The target is an S-adenosyl methyltransferase from Actinomycetes, and the chain used here may be only one domain of it. Enzymes of this family transfer methyl groups from S-adenosylmethionine to their substrates. The binder is a nanobody, a single antibody domain of 114 residues, numbered here straight along the chain rather than by an antibody scheme.

Target sequence: MDRPTWAPAGVDMERPSAARVYDYWLGGSHNFAADRMLAEQALRLVPDMPEITRANRAFLRRAVRYCLDQGIRQFLDLGSGIPTVGNVHEVAQQVAPETRVVYVDSDPVAVAHSRALLEGNDLTGVVHADATRVDDVLGAPQARRLLDPDQPLAVLMVALLHFVPDSADPAGMIARYRAAGAHGSHLVISHGTDVTGPDMGRAAVKELYERSTTPLCLREPADVTALFAGYELVEPGVVYLPQWRPEETDRPEPNPERFGMLAGVGRTP

Starting nanobody: QVQLVETGGGLVQPGGSLRLSCTASGFTVKDYIATWYRQAPGKQRELVAVILASNNKQNYTDSVRGRFTISRDNTKNMVYLQMNSLKPEDTAVYYCNVMVTDSWGQGTQVTVSS

A model of the two together, with the target as the first chain:
């Protein structure tokens, strides 16, 4: 069968997408041959990719729980990807059943699967949009129905901004999302970074992504920290992915820089 | 058909040099990331060197940095690994891989022994 039955009509099966490549590394089945080829080539260069991807999902869950503890009851998950285990609404609604979640992704497969998973959950919505088109996201019927501008909002940009080049003004994008929620709103970022040292494959992985629909724009720690302008960073600030508020049951990571990912959470003062 | 054939291995004394060659057919090497890997007996295959297609920037694993040089010759459609100051721990089967295919060739044996 040339196109799987789960694949939306008109999807480009020949160009790899970041969402479907990540799905492959997580052990998912909602990816095409082109996605799997790029994913396998990246694994030859950086064998830790599946572990890094799982750690990124674990950070997302830790950040969501932190935001819930701070009283956040509405989440905007930008670049949400293909549903996996421990999705934002599952984590949040288990603790606080009234919590509202809007998922946003530009990948048609991610959108289709999110809508199917969320059928019957009136506290969730799925927006098919480019996250950089802030007015399209915030103006969508699902966002207007679910998100209250008079309440604090957590905006999740987890493994997203490394697909947004400086020319697309990520700082301006963040400022417009910051304006969407009340005082006490939060920004959650995880971001790919250039890491010097033994990880010789990272520049090559960046070059592989030049052939995808989503080229990589890696940033240094200072540049990721600058993206939190207008926010007060939550301790420990911008750190490597496994270092951001690990749970007591987590084993300490002896070499956190090998993850090549930075993480941070900010709140509006 | 996309094919990669490694040659140039052999037996060499510690401190010696070898130049490995990777002959490519069915595609043009200049358009793709090229790599050398090695696999010592009982160990996993490891990345040794990489050269980028976009700008020919090179990188190496720490154990070979300063001793090995990856290069390509686009007119001959070949990738090379110049190996200098060879050590016994460099003993392995060496494979080239060009990021157009997931297939591996037969590799070429390098043995560094006194």
């Amino acid at each position: 069968m040339d196109r799987p039955t789960w694949a939306p009509a008109g999807v480009d099966m020949e160009r790899p997408s970041a969402a479907r490549v990540y799905d492959y590394w997580l052990g998912g089945s909602h990816n095409f041959a082109a996605d799997r080829m790029l994913a396998e080539q990246a694994l030859r260069l950086v064998p830790d990719m599946p572990e890094i991807t799982r750690a990124n999902r674990a950070f997302l869950r830790r950040a969501v729980r932190y935001c819930l503890d701070q009283g956040i009851r509405q989440f905007l998950d930008l670049g949400s990807g293909i549903p996996t285990v421990g999705n934002v609404h599952e984590v949040a609604q288990q603790v606080a059943p009234e919590t509202r979640v809007v998922y946003v992704d530009s990948d048609p497969v991610a959108v289709a699967h999110s809508r199917a998973l969320l059928e019957g959950n009136d506290l969730t919505g799925v927006v098919h949009a480019d996250a950089t088109r802030v007015d399209d996201v915030l103006g969508a019927p699902q966002a207007r129905r679910l998100l209250d501008p008079d309440q604090p909002l957590a905006v999740l940009m987890v493994a997203l901004l490394h697909f947004v080049p400086d020319s697309a003004d990520p700082a301006g994008m963040i400022a417009r999302y910051r304006a969407a929620g009340a005082h006490g709103s939060h920004l959650v970022i995880s971001h790919g970074t250039d890491v010097t040292g033994p990880d010789m494959g990272r520049a090559a992985v960046k070059e592989l992504y030049e052939r995808s629909t989503t080229p990589l724009c890696l940033r240094e720690p200072a540049d990721v920290t600058a993206l939190f302008a207008g926010y007060e960073l939550v301790e420990p600030g911008v750190v490597y992915l496994p270092q951001w508020r690990p749970e007591e049951t987590d084993r300490p990571e002896p070499n956190p820089e090998r993850f090549g990912m930075l993480a941070g959470v900010g709140r509006t003062p | 058909q996309v094919q990669l054939v490694e040659t140039g291995g052999g037996l060499v004394q510690p401190g010696g040099s070898l130049r490995l060659s990777c002959t490519a057919s069915g595609f043009t090497v200049k358009d793709y990331i090229a790599t050398w890997y090695r696999q010592a007996p009982g160990k996993q295959r490891e990345l040794v060197a990489v050269i980028l297609a976009s700008n020919n920037k090179q990188n190496y694993t720490d154990s070979v940095r300063g001793r090995f040089t990856i290069s390509r010759d686009n007119t001959k459609n070949m990738v090379y690994l110049q190996m200098n100051s060879l050590k016994p721990e460099d003993t392995a089967v060496y494979y080239c891989n060009v990021m157009v295919t997931d297939s591996w060739g037969q590799g070429t044996q390098v043995t560094v022994s006194s």

All the structures and binding outcomes discussed here are computed; none is measured.

The site lies on two helical stretches of the target. One offers Q41, R44 and L45; the other offers M200, A203, A204, E207, L208 and R211. It is a mixed surface: greasy patches from leucine, methionine and alanine, with charged arginines and a glutamate among them.

In the starting model, the binder's I33, L47, V50 and L52 cover much of the greasy part. Its Y37 and W104 pack on target R44, and Y37 also hydrogen-bonds to the backbone there. N97 hydrogen-bonds to R44 as well. M99 packs on Q41 and L45, and its backbone bonds to Q41. A53 and S54 hold E207. This design is our first baseline, and each mutant is compared with the baseline of its moment.

We begin with a double mutant, T35L and L52R. In the baseline, T35 in CDR1 makes only slight contact with target L45, while L52 in CDR2 packs on A203, A204 and E207. Built from the baseline, the double mutant is predicted to be much the weaker binder, so the baseline stays. The model gives no trustworthy placement for either new side chain. Arginine may be a poor match for the two alanines, but the pair cannot be separated.

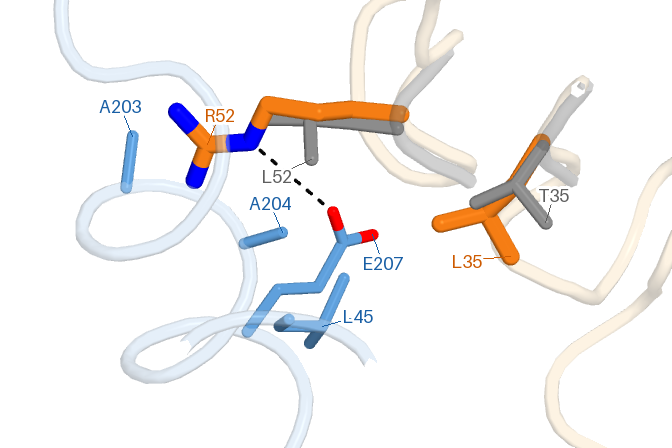
T35L and L52R near target residues L45, A203, A204 and E207, with the old side chains in gray, the new ones in orange and the target's residues in blue. Here and below, any dashes link polar atoms that lie close in one sampled model; only those that persist from model to model count as bonds in the text.

Now T35Q alone. The threonine it replaces has that same slight contact with L45. Predicted classification of the mutant: strongly affinity-reducing. The baseline is kept. No reliable pose emerges, so contacts cannot explain the loss; perhaps the longer side chain does not fit where a small threonine sits.

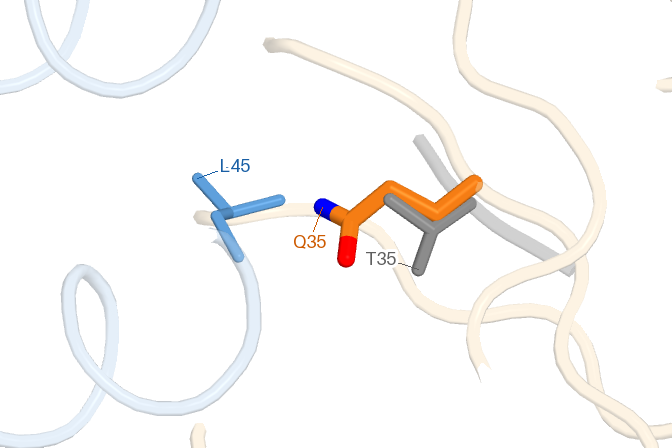
The T35Q mutation beside target residue L45.

The mutation S54Y is in CDR2. S54 bonds to target E207 twice over, through its backbone and through its side chain. Predicted affinity for the target after S54Y: greatly reduced. The baseline does not change. Tyrosine gets no dependable placement, and a likely reason is that its bulky, rigid ring suits this spot less well than a small polar group.

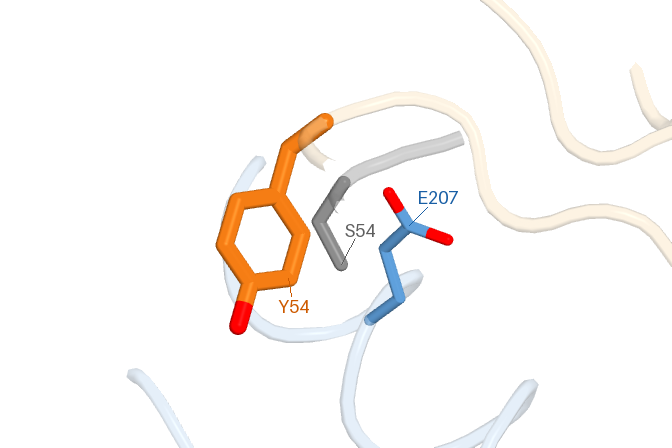
The S54Y mutation beside target residue E207.

Another double mutant combines L52S and S54Q. L52 supplies packing on A203, A204 and E207, and S54 supplies the two bonds to E207. Built from the baseline, this mutant is predicted to bind far more weakly, and it is set aside. Neither new residue is placed with confidence. Serine offers much less greasy surface than leucine, which may matter beside the alanines, but the share due to each mutation is unknown.

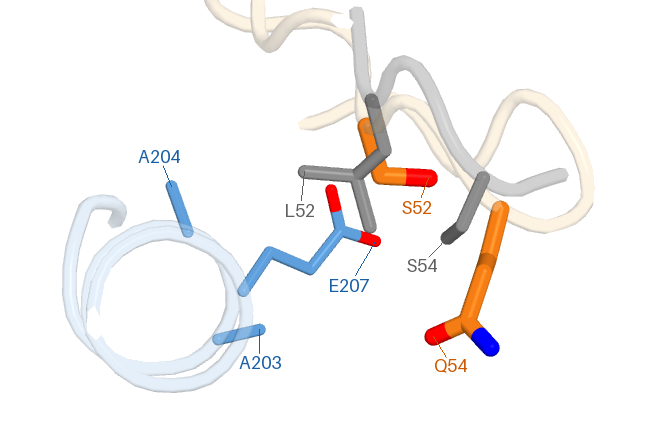
L52S and S54Q near target residues A203, A204 and E207.

At the same CDR2 position we take S54K, again replacing the serine that bonds to E207 through both backbone and side chain. Predicted classification: affinity-neutral, so the baseline stands. The lysine keeps the backbone bond, gives up the side-chain bond, and forms a salt bridge with target E210. One favorable polar contact probably makes up for the other.

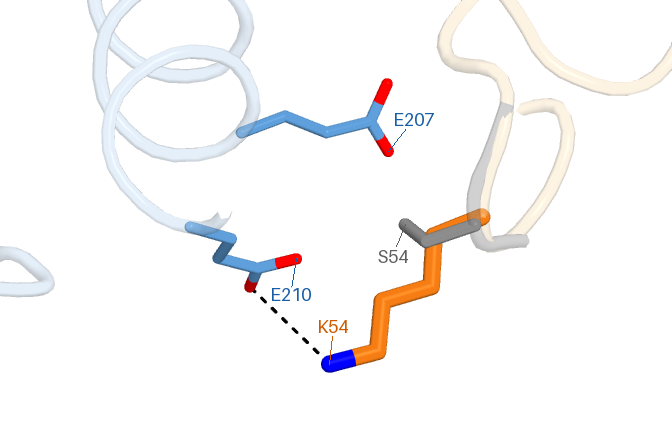
The S54K mutation beside target residues E207 and E210.

Back in CDR1, T35E puts an acid where threonine only grazes L45. Predicted affinity for the target after T35E: greatly reduced. The baseline remains. Once more there is no pose to rely on. As with glutamine, the side chain is larger than threonine, and here it also brings a charge near a greasy leucine.

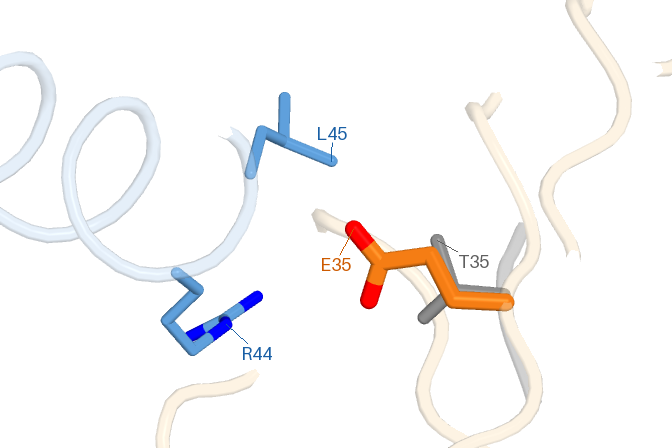
The T35E mutation beside target residues R44 and L45.

The next mutant carries Y32A and I33A, both in CDR1. Y32 packs on target R211, and I33 packs on A204, E207 and L208. Built from the baseline, the double mutant is expected to be a far weaker binder, and it is not adopted. Neither alanine has a confident position. Cutting two large side chains down to methyl groups probably strips away useful packing, though we cannot say which loss matters more.

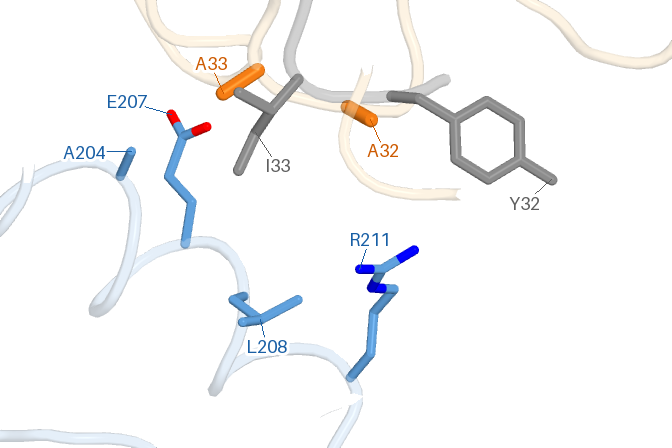
Y32A and I33A near target residues A204, E207, L208 and R211.

D31K changes the CDR1 residue whose backbone bonds to target R211. Predicted classification: affinity-neutral; the baseline holds. The lysine makes no steady contact with the target, as might be expected of a positive side chain near an arginine. The lost backbone bond seems to have contributed little.

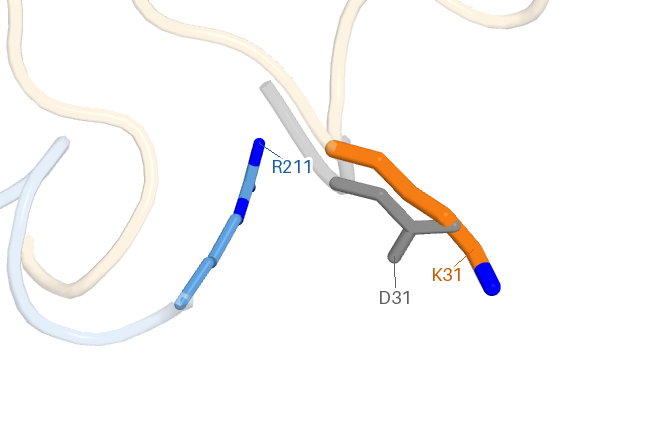
The D31K mutation beside target residue R211.

In CDR3 we meet D102L. The aspartate barely reaches target R44. Predicted affinity for the target after D102L: improved. This mutant becomes the new baseline. L102 packs on M37, E40, Q41 and R44, and its backbone bonds to R44. Elsewhere, the side chain of N59 gains a bond to the backbone of M200, while N97 loses its bond to R44. The likely gain is greasy surface, which suits a neighbor such as M37 better than an acid does.

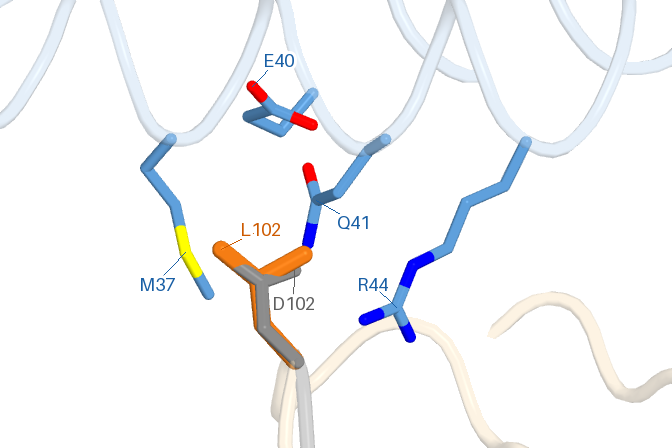
The D102L mutation beside target residues M37, E40, Q41 and R44.

With L102 in place, we turn to D31W. In this baseline, D31 no longer has a steady contact with the target. Built from it, the mutant is predicted to be the weaker binder, by a plain margin, and the baseline stays. The tryptophan finds no steady contact either, so the contacts do not explain the drop.

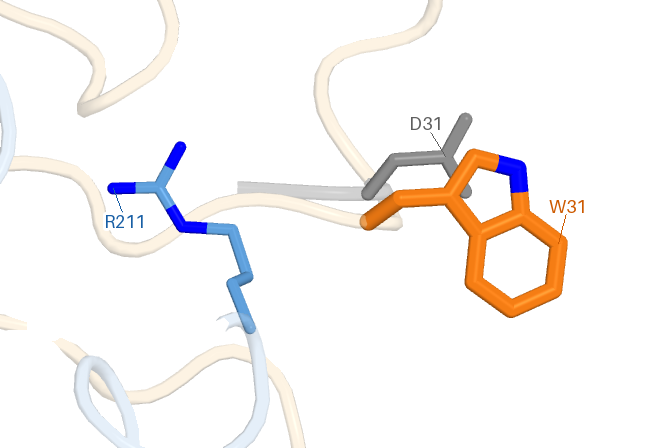
The D31W mutation beside target residue R211.

A further double mutant pairs N59M in CDR2 with V100Y in CDR3. N59 packs on target M200 and bonds to its backbone; V100 only brushes M37 and Q41. Predicted classification: affinity-enhancing. Both mutations are carried forward into the new baseline. M59 gives up the hydrogen bond but packs on both M200 and A203, while Y100 touches no more than valine did. L52 loses its packing on A203. Methionine's greasy side chain plausibly suits M200 and A203, yet the gain belongs to the pair until something separates them.

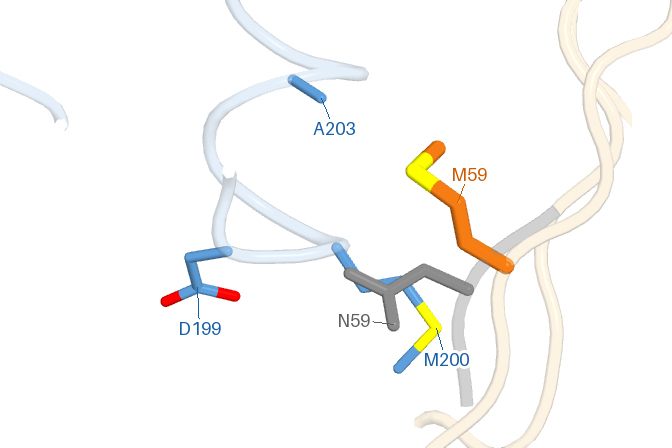
The N59M mutation beside target residues D199, M200 and A203.

S54K now returns on this improved baseline, where S54 still makes both its bonds to E207. Predicted affinity for the target after S54K: unchanged. The baseline is retained. The exchange is as before: the backbone bond stays, and a salt bridge with E210 replaces the side-chain bond. The binder's L47 also loses its packing on L45, at no visible cost.

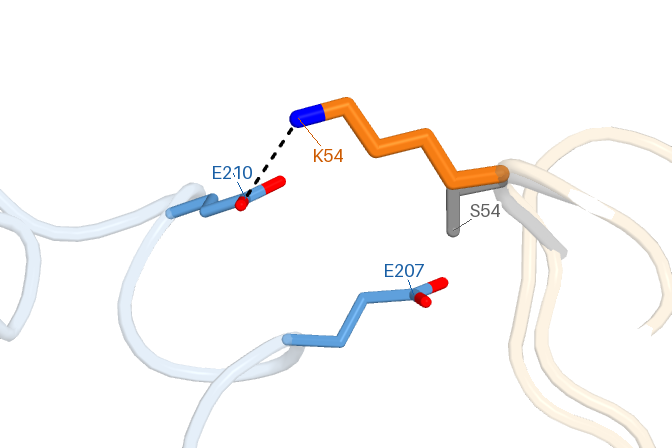
The S54K mutation, in the newer baseline, beside target residues E207 and E210.

The mutation L102W replaces the leucine that packs on M37, E40, Q41 and R44 and bonds to R44 through its backbone. Built from the baseline, this mutant is predicted to be much the weaker binder, and L102 stays. W102 keeps the backbone bond and packs on R36, M37 and E40, but its packing on Q41 and R44 is gone. The larger ring system probably fits this patch less well.

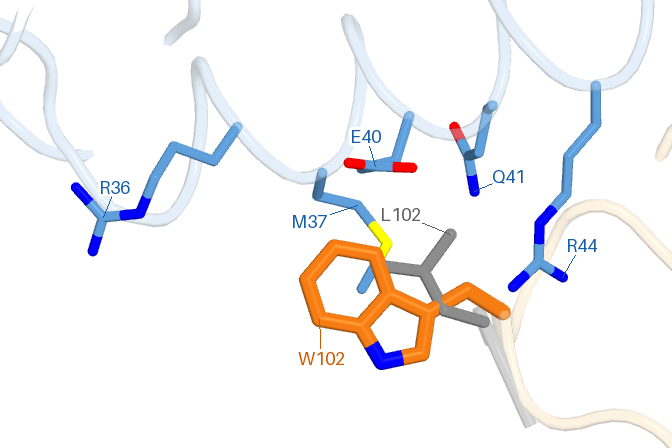
The L102W mutation beside target residues R36, M37, E40, Q41 and R44.

S54N is a gentler change to the serine that holds E207. Predicted classification: affinity-neutral, and the baseline is unchanged. Asparagine keeps both the backbone and side-chain bonds and adds some packing on E207. It is still small and polar, which probably explains why so little changes.

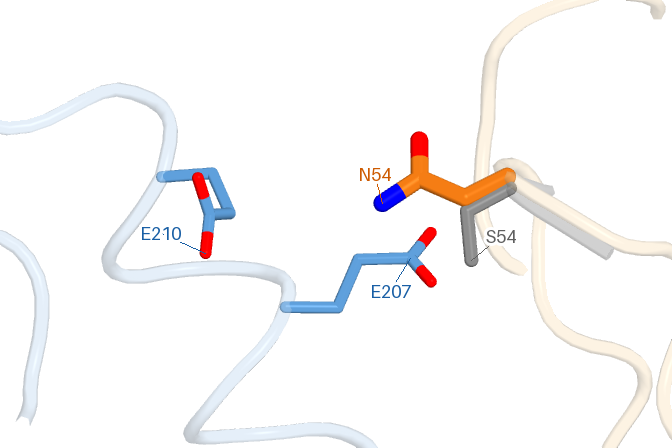
The S54N mutation beside target residues E207 and E210.

Another mutant joins D31W to Y100V. D31 has no steady contact, and Y100 only skims M37 and Q41. Predicted affinity for the target after the two mutations: plainly reduced. The baseline stays. W31 again finds no lasting contact, and V100 touches the same residues as lightly as tyrosine did. The contacts offer no explanation, and since D31W also lowered the prediction alone, the cost of losing Y100 stays unclear.

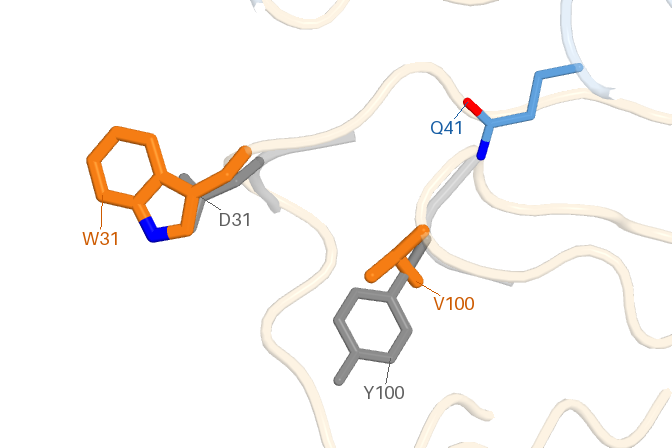
D31W and Y100V near target residue Q41.

D31W also appears with M59N, which removes the methionine packed on M200 and A203. Built from the baseline, this mutant is predicted to bind far more weakly, so M59 is kept. W31 now makes a backbone bond to R211, but N59 packs only on M200. Less greasy contact may be part of the cause, though D31W clouds the comparison.

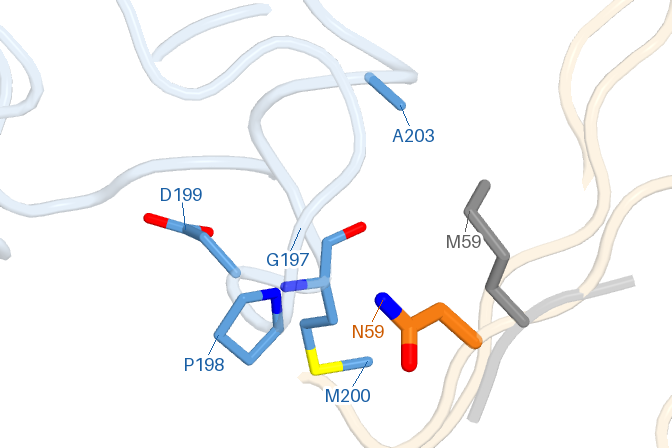
The M59N mutation beside target residues G197, P198, D199, M200 and A203.

The double mutant S54G and L102A trims two contact residues: S54, with its two bonds to E207, and L102, with its broad packing and backbone bond to R44. Predicted classification: strongly affinity-reducing. The baseline is not replaced. Both backbone bonds survive, but the side-chain bond to E207 and the packing of L102 disappear. Those losses probably matter, in proportions we cannot assign.

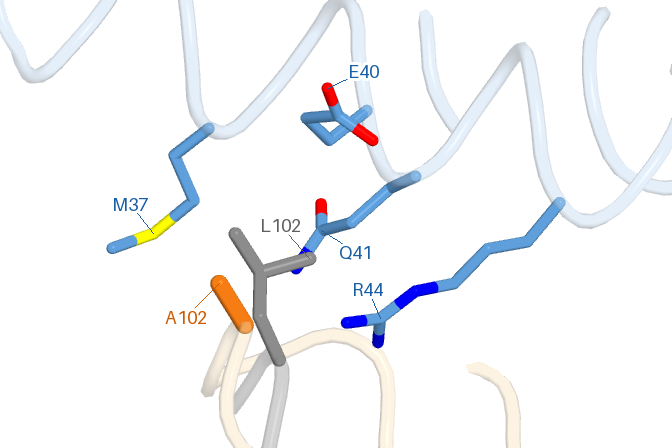
The L102A mutation beside target residues M37, E40, Q41 and R44.

The overall best design is therefore the starting nanobody with N59M, V100Y and D102L. It is predicted to bind far better than the start, through an interface modelled with moderate confidence.

Final nanobody: QVQLVETGGGLVQPGGSLRLSCTASGFTVKDYIATWYRQAPGKQRELVAVILASNNKQMYTDSVRGRFTISRDNTKNMVYLQMNSLKPEDTAVYYCNVMYTLSWGQGTQVTVSS

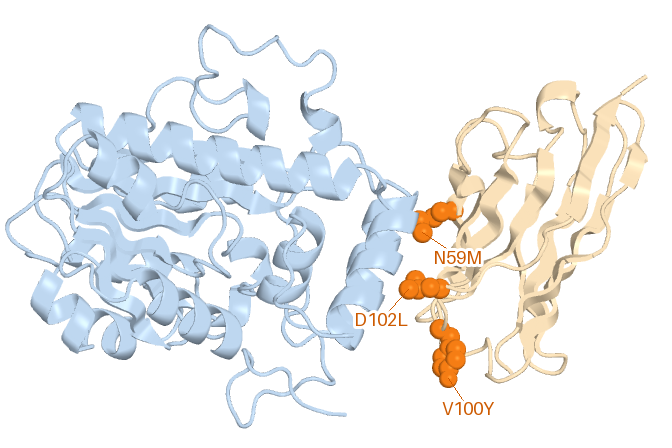
The whole final complex, with the target in pale blue, the binder in pale orange, and the side chains that differ from the start as orange spheres.

What does this target want from a binder? At position 102, the predictions favor a mid-sized greasy side chain that covers M37, E40, Q41 and R44. Leucine beats aspartate and tryptophan there, while alanine fails only in company with S54G. At 59, they lean toward methionine against M200 and A203, but that evidence always comes with a second mutation. Tyrosine at 100 is unproven by itself.

Against E207, position 54 wants a modest polar or positive side chain: serine, asparagine and lysine come out about equal. Tyrosine is best avoided, and glutamine and glycine look doubtful, though each was tried only alongside another change. Position 35 is best left as threonine, since leucine, glutamine and glutamate all accompany large predicted losses, leucine only in a pair. The greasy contacts of I33 and L52 also look worth keeping, though neither was tested alone. Position 31 accepts lysine in place of aspartate but not, it seems, tryptophan.

Finally, Y37, L47, V50, A53, M99 and W104 make contacts throughout the final model but were never varied, so their importance is a reasonable assumption, not a tested result.